# Mutating a nanobody against a bacterial PIN domain protein

The target is a putative PIN domain protein from bacteria: MLLYLDTCCFNRPFDEQAQVKIRLETEAKLHIQQLILEGKYKLAWSYVLDYENNLNPYVERQSRILQWKNIAKKTCNEAESILQEVEKLQKLGLKVVDSLHIACAMYLQCAYIITTDTGMLNKNVPKITVVNPIDFVRKESAA

The starting nanobody, numbered sequentially, is: QVQLQESGGGLVQPGGSLRLSCAASGTYFSVLDMGWYRQAPGKERELVASITGFGLTYYAESVEGRFTISRDNVKNTLYLQMNSLKPEDTAMYYCRDEDLGSWGQGTQVTVSS

Structure prediction before any mutation:
């Protein structure tokens, strides 16, 4: 099963960990990343993730996130079909960057997009499942 | 949550060596960025060294070349090898989980002739 992790899944807003929601989301992100390292899920990567990581002002964080690219099983670059899908997604009211992430995940045939971005979560995007890290872990941990 | 327990501190002569250990309990250890910090009496706690889950390391200038941070993801243990110890290295040493902000209780290192 191929997962697409939005940029927020690699960030750790450390000073905000006192908020219960943010702490729970961070623990869920760590669990998903652990499952990827154990081989239960495969990681997707995209030029859009590269673009956003290159904007990170903290070189240490940029380098840490880039290490995740090295274990990705499928990667995509810009393609005409991706850009065409972005146009359709923007008509749903999605921001350009969010539309690019979703279009890349569709192109790579990912099962899920994992994100904490409410703009992406709140839109009814056809053909792919957009899910919060907490909800993903709950579904996959049901015994 | 991760629980952290340091060990390996003690009294050592200048020029000597010590190896600190930090046992981590809980899940996620292999994904966590980890760090060693120290606090000398009357000073602020300072970063000594850090290591990512993938093994990328950083060292404070004051310890570079003398200290080596490492990790064992099978044993869920973080290490700090301290060589060529100086009296200025005397401090309480703490391990930290850099993702969730958990601290150990610390282990004392005293470098004295």
């Amino acid at each position: 099963m191929l997962l697409y992790l939005d940029t927020c899944c690699f960030n750790r807003p450390f000073d905000e960990q006192a908020q219960v929601k943010i702490r729970l989301e961070t623990e869920a992100k760590l669990h998903i990343q652990q499952l990827i390292l154990e081989g239960k899920y495969k990681l997707a990567w995209s030029y859009v993730l590269d673009y956003e990581n290159n904007l990170n002002p903290y070189v240490e964080r940029q380098s840490r996130i880039l290490q995740w690219k090295n274990i990705a099983k499928k990667t995509c670059n810009e393609a005409e079909s991706i850009l065409q899908e972005v146009e359709k997604l923007q008509k749903l009211g999605l921001k350009v960057v969010d539309s690019l992430h979703i279009a890349c995940a569709m192109y790579l045939q990912c099962a899920y997009i994992i994100t904490t971005d409410t703009g992406m979560l709140n839109k009814n995007v056809p053909k792919i499942t957009v899910v919060n890290p907490i909800d993903f872990v709950r579904k996959e941990s049901a015994a | 949550q991760v629980q952290l327990q340091e060990s390996g501190g003690g009294l050592v002569q200048p020029g000597g060596s010590l190896r600190l250990s930090c046992a981590a309990s809980g899940t996620y250890f292999s994904v966590l960025d980890m760090g060693w910090y120290r606090q000398a009496p009357g000073k602020e706690r300072e970063l000594v060294a850090s290591i990512t889950g993938f093994g990328l390391t950083y060292y404070a200038e004051s310890v570079e070349g003398r200290f080596t941070i490492s990790r064992d993801n099978v044993k869920n243990t973080l290490y700090l090898q301290m060589n060529s110890l100086k009296p200025e290295d005397t401090a309480m040493y703490y391990c930290r989980d850099e993702d969730l902000g958990s601290w150990g209780q610390g282990t004392q290192v005293t470098v004295s002739s």

Every structure here, and every gain, loss or neutral effect, is a computational estimate rather than a measurement.

## Y28T

Problem: Binder Tyr28, in CDR1, rests against target Leu30 and His31. Is Y28T predicted to be beneficial, detrimental or neutral?

Solution: Strongly detrimental. The variant cannot be placed reliably, perhaps because threonine covers much less surface. The starting design remains the current lead.

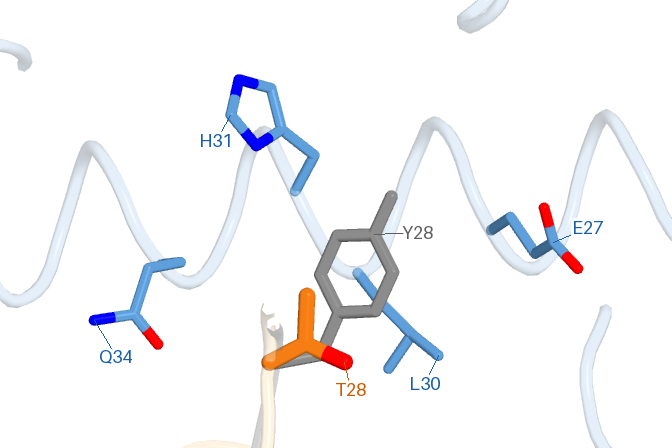
Y28T near target Leu30 and His31, with the old side chain gray, the new one orange and target residues blue. Throughout, dashed lines are the polar contacts of just the one model drawn; the discussion ignores those that don't recur across predictions.

## Y28V

Problem: If Y28V replaces that same tyrosine, is the predicted binder stronger or weaker?

Solution: Weaker, so the lead stands. The pose is again uncertain, suggesting that a small branched residue, polar or not, cannot replace the ring.

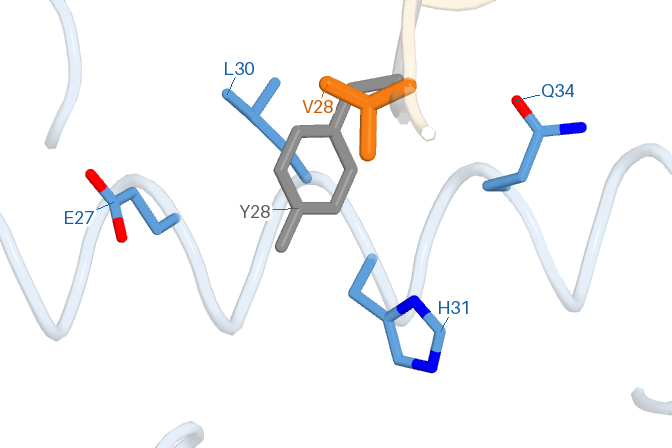
Y28V beside target Leu30 and His31.

## V31A

Problem: Binder Val31, in CDR1, touches target Leu30, Gln33, Gln34 and Trp68. Does V31A weaken the modelled interaction?

Solution: No, it tightens, and this variant becomes the current lead. Ala31 keeps Gln33 and Trp68 and makes a backbone hydrogen bond with Gln34. Binder Thr27 and Tyr28 gain hydrogen bonds to target His31 and Glu27, respectively. Less bulk probably lets the loop settle against the helix.

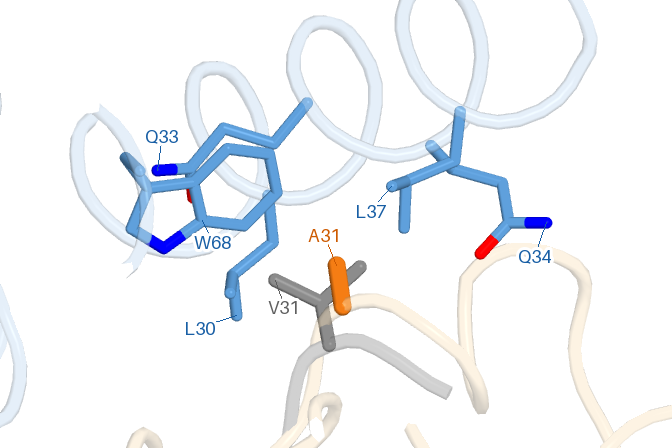
V31A among target Gln33, Gln34 and Trp68.

## F29Y, T52D and D99N

Problem: Binder Phe29 grazes target Gln34, and Thr52 hydrogen-bonds to target Gln67. Binder Asp99 touches target Pro13 and Leu30 and forms a salt bridge with Arg64. True or false: these mutations cost predicted binding.

Solution: False; the gain is large, and all are carried forward. Tyr29 still only grazes Gln34, and Asn99 loses the bridge. Asp52 now lies against target Arg64, to which binder Ser50 gains a hydrogen bond. Moving the negative charge into CDR2 may suit that arginine, but no mutation can be credited alone.

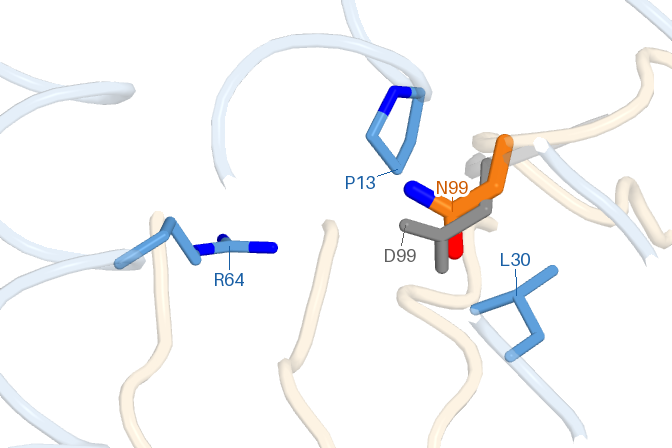
D99N with target Pro13, Leu30 and Arg64.

## F54D

Problem: Binder Phe54, in CDR2, nestles among target Leu37, Gln67, Trp68 and Ile71. Which prediction fits F54D: beneficial, detrimental or neutral?

Solution: Severely detrimental, and it is dropped. No dependable pose emerges. This largely hydrophobic patch likely needs the ring and offers a carboxylate little.

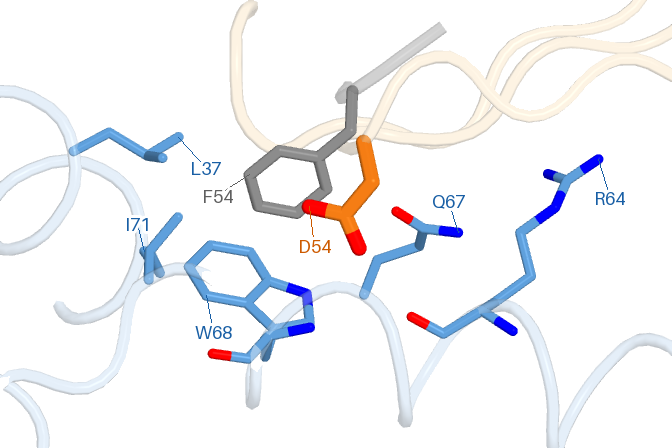
F54D laid onto the earlier pose, near target Leu37, Trp68 and Ile71.

## Y58D

Problem: Binder Tyr58, in CDR2, leans on target Glu60 and Arg64. Would you expect Y58D to bind more strongly or more weakly?

Solution: More weakly, by prediction, so Tyr58 stays. Asp58 sits near the like-charged Glu60, and binder Ala31 loses its backbone hydrogen bond. Losing the ring's contacts probably hurts, and repulsion may contribute.

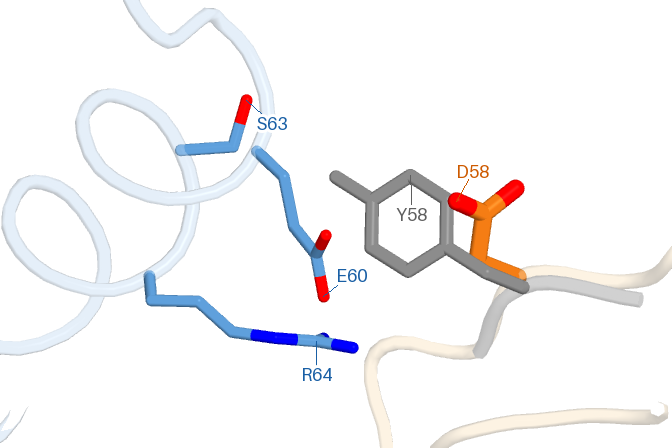
Y58D beside target Glu60 and Arg64.

## A31M, F54M and L56S

Problem: Binder Ala31 meets target Gln33 and Gln34, Phe54 covers the Trp68 patch, and Leu56 touches target Ser63 and Gln67. Do these mutations weaken the predicted interaction?

Solution: Yes, greatly, and none is kept. The binding mode becomes uncertain. Crowding at position 31 or lost hydrophobic contact in CDR2 could be responsible.

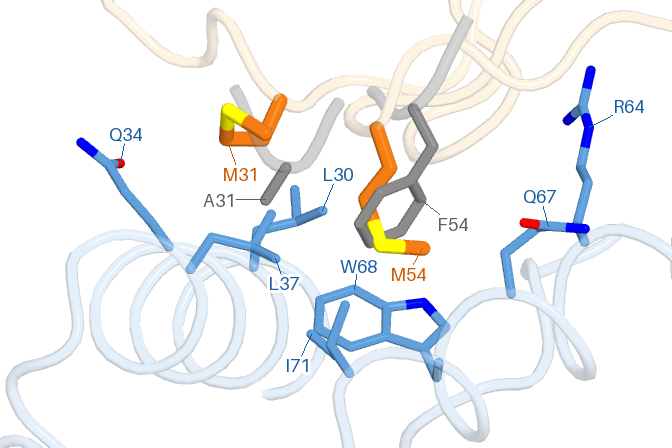
F54M and A31M with target Gln34, Leu37 and Trp68.

## Y58N

Problem: Binder Tyr58 contacts target Glu60 and Arg64. True or false: the uncharged Y58N costs predicted binding.

Solution: True, binding is lost in the model, and the lead stands. Asn58 hardly reaches Glu60. Since a neutral replacement also suffers, the missing ring explains both results better than charge does.

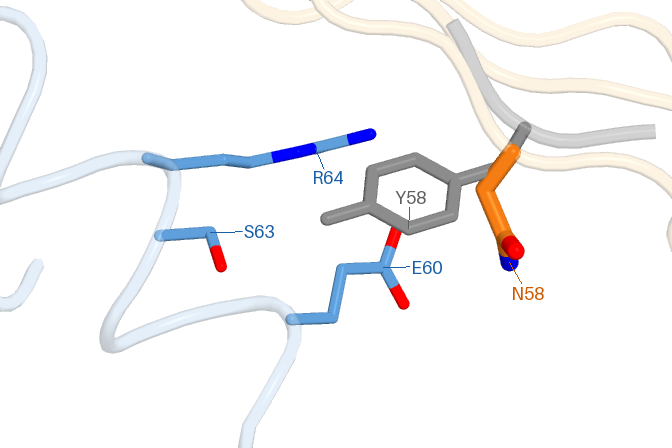
Y58N near target Glu60 and Arg64.

## Y28T, F54N and N99Y

Problem: Binder Tyr28 now spans target Glu27, Leu30, His31 and Gln34. Phe54 covers the Trp68 patch, and Asn99 touches target Pro13 and Leu30. Is the predicted effect beneficial, detrimental or neutral?

Solution: Highly detrimental, so the variant is discarded. It has no trustworthy placement. Removing the rings at 28 and 54, each costly before, could suffice, leaving N99Y's own effect unknown.

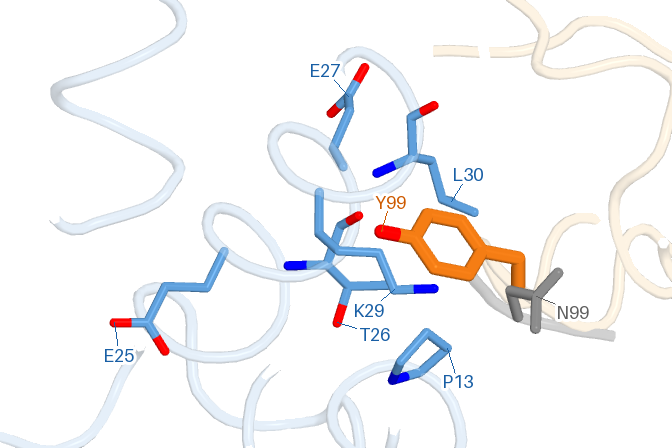
N99Y laid onto the earlier pose, near target Pro13 and Leu30.

## L32W, D33Q and L56N

Problem: Binder Leu32 touches target Leu30, Asp33 pairs with target Arg64, and Leu56 meets target Ser63 and Gln67. Is this variant a stronger or weaker predicted binder?

Solution: Much weaker, and the lead is unchanged. Its pose is unresolved. Added bulk, a removed charge and a lost hydrophobic side chain are all plausible causes.

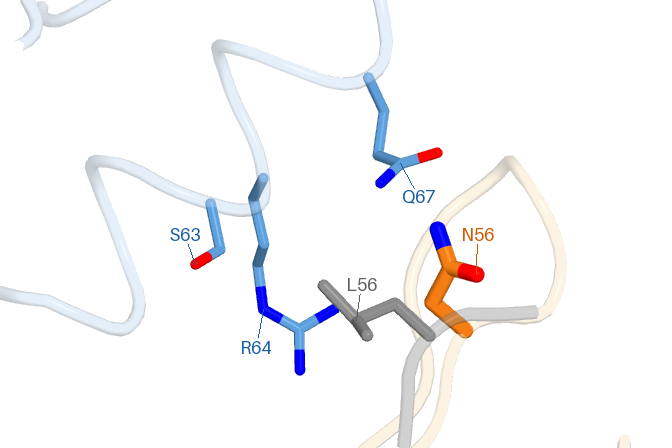
L56N beside target Ser63, Arg64 and Gln67.

## A31V

Problem: Binder Ala31 touches target Gln33 and has a backbone hydrogen bond with Gln34. Does restoring valine weaken the computed interaction?

Solution: Yes, substantially, so alanine stays. Val31 touches more of the target, adding Leu30, Leu37 and Trp68, but binder residues 30 and 31 lose their backbone hydrogen bonds with Gln34. The branched side chain seems to shift the loop out of position.

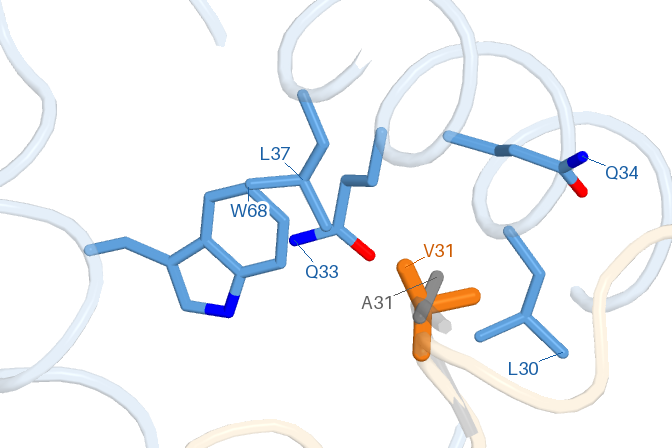
A31V among target Leu30, Gln34, Leu37 and Trp68.

## D33E

Problem: Binder Asp33, in CDR1, forms a salt bridge with target Arg64. True or false: D33E sacrifices some predicted binding.

Solution: False; it gains, giving a new current lead. Glu33 bridges to target Arg12, Arg61 and Arg64, and binder Asp52 also gains a salt bridge with Arg64. The extra methylene apparently carries the charge into the arginine cluster, outweighing the nearness of target Glu60.

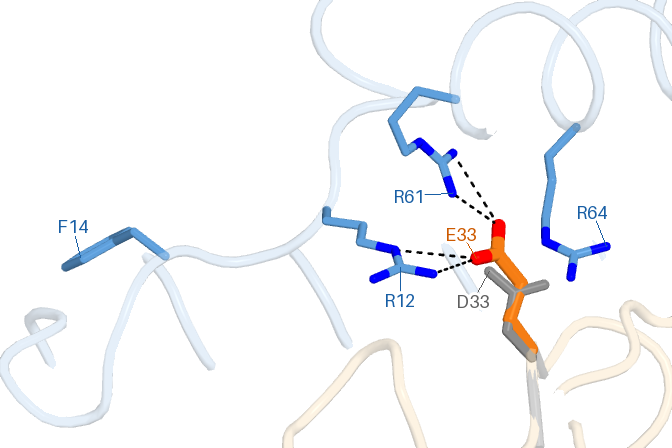
D33E with target Arg12, Arg61 and Arg64.

## T27S, F54P and N99G

Problem: Binder Thr27 brushes target His31 and Gln34, Phe54 covers the Trp68 patch, and Asn99 touches target Leu30. Would you label the predicted change beneficial, detrimental or neutral?

Solution: Very detrimental, and nothing is retained. Ser27 gains a backbone hydrogen bond with target Gln34, but Ala31 loses its own. Pro54 no longer reaches target Leu37, and Gly99 leaves Leu30. Thinner packing may be the cause, though the effects cannot be separated.

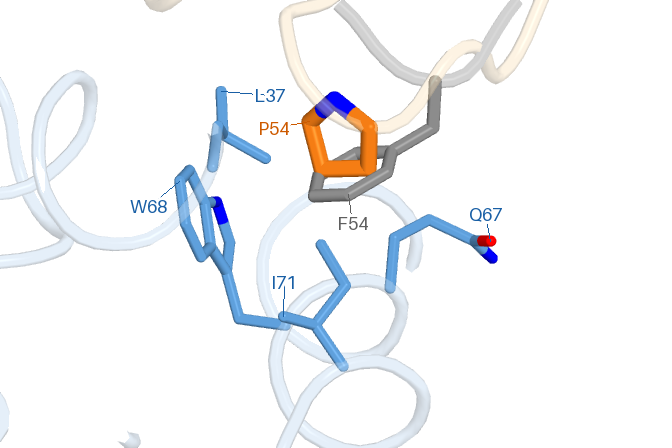
F54P near target Leu37, Gln67, Trp68 and Ile71.

## D52W

Problem: Binder Asp52 lies against target Arg64 in a salt bridge. Does D52W give a stronger or weaker modelled binder?

Solution: Far weaker, so Asp52 stays. No convincing complex emerges. Tryptophan removes the charge and is probably too bulky here.

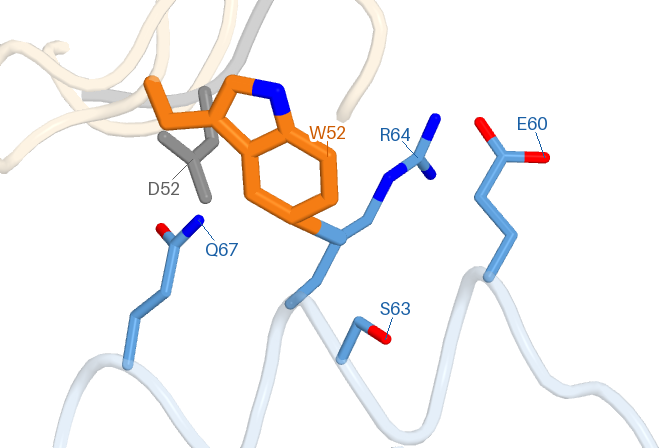
D52W near target Glu60, Arg64 and Gln67.

## A31G

Problem: Binder Ala31 sits against target Gln33 and Gln34. Does A31G weaken the predicted interaction?

Solution: Yes, sharply, and it is set aside. Gly31 only skims target Leu37, while binder Tyr28 loses its hydrogen bond to target Glu27 and its contact with Leu30 and Gln34. Alanine's methyl probably steadies the loop without crowding it.

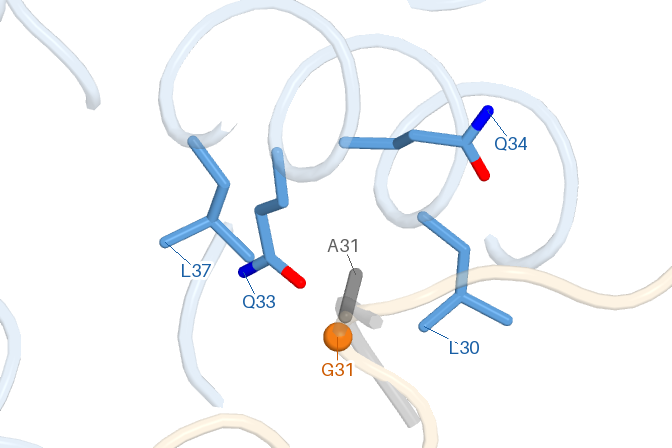
A31G with target Gln33, Gln34 and Leu37.

## L56D, E98Q and L100S

Problem: Binder Leu56 lies along target Ser63, Arg64 and Gln67. In CDR3, Glu98 touches target Arg12, and Leu100 meets target Thr26 and Leu30. True or false: these mutations cost predicted binding.

Solution: True, and heavily, so the lead stands. The variant cannot be positioned with confidence. Losing the leucines' packing, or the acid beside Arg12, could explain this.

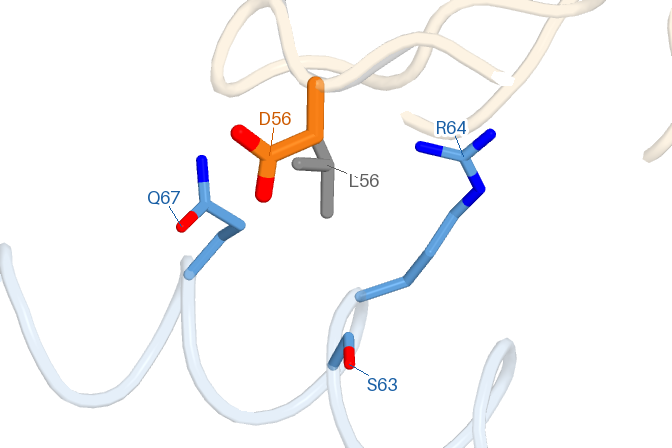
L56D laid onto the earlier pose, near target Ser63, Arg64 and Gln67.

## T27L

Problem: Binder Thr27 lightly touches target His31 and Gln34. Is T27L predicted to be beneficial, detrimental or neutral?

Solution: About neutral, and the current lead keeps threonine. Leu27 merely brushes Gln34, suggesting that this side chain is peripheral.

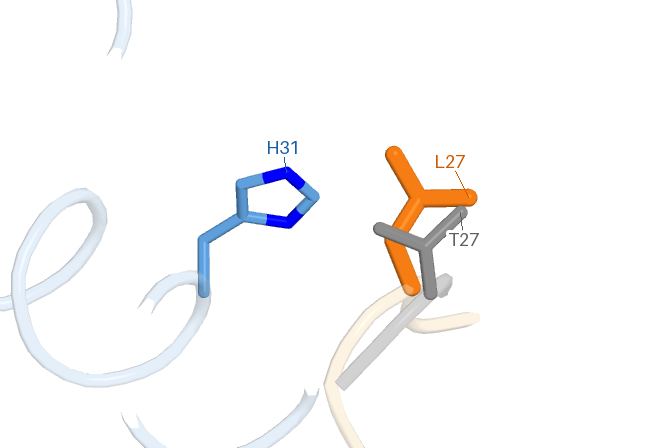
T27L beside target His31.

## S50D, D52Y and L100V

Problem: Binder Ser50 hydrogen-bonds to target Arg64, Asp52 pairs with the same arginine, and Leu100 touches target Thr26 and Leu30. Is the expected result a stronger or weaker binder?

Solution: Much weaker in the prediction, and it is not adopted. The pose is unreliable. A bulky aromatic at 52 may hurt as it did in D52W, but the other mutations could contribute.

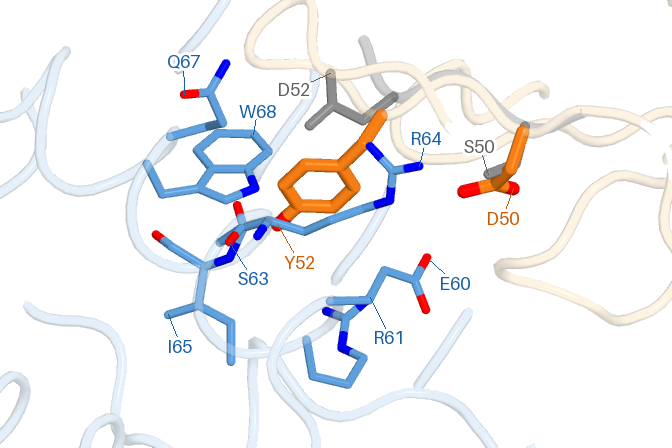
D52Y and S50D laid onto the earlier pose, near target Arg61, Arg64 and Gln67.

## What this target wants

The best design carries F29Y, V31A, D33E, T52D and D99N: QVQLQESGGGLVQPGGSLRLSCAASGTYYSALEMGWYRQAPGKERELVASIDGFGLTYYAESVEGRFTISRDNVKNTLYLQMNSLKPEDTAMYYCRDENLGSWGQGTQVTVSS

Its interface is confidently modelled, and it is predicted to bind far better than the starting nanobody.

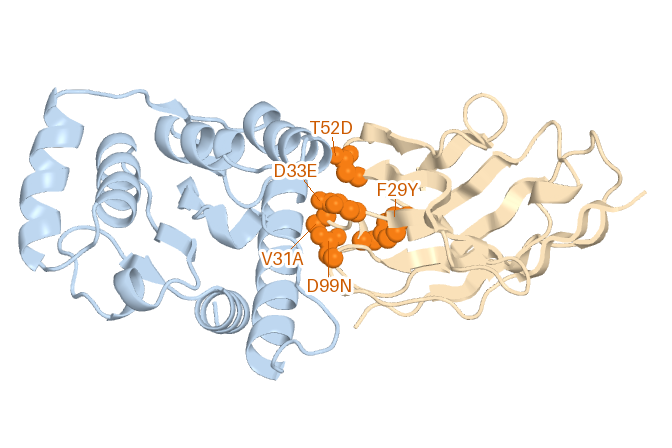
The final complex, with the target pale blue, the binder pale orange and side chains that differ from the start as orange spheres.

The predictions favor aromatic anchors: binder Tyr28 across target Glu27, Leu30, His31 and Gln34, and binder Phe54 on target Leu37, Gln67, Trp68 and Ile71. Binder Tyr58 also outperforms small polar replacements, although it is not among the final model's main contacts. At binder position 31, alanine appears to seat CDR1 best against target Gln34.

They also favor acids facing the target's arginines. Binder Glu33 reaches Arg12, Arg61 and Arg64, while Asp52 and Ser50 engage Arg64. Binder Leu32, Leu56, Asn99 and Leu100 add packing, though none is tested alone.

The changes to avoid, by these estimates, are shrinking the aromatic anchors, placing a bulky ring at 52, and making position 31 either larger or smaller than alanine.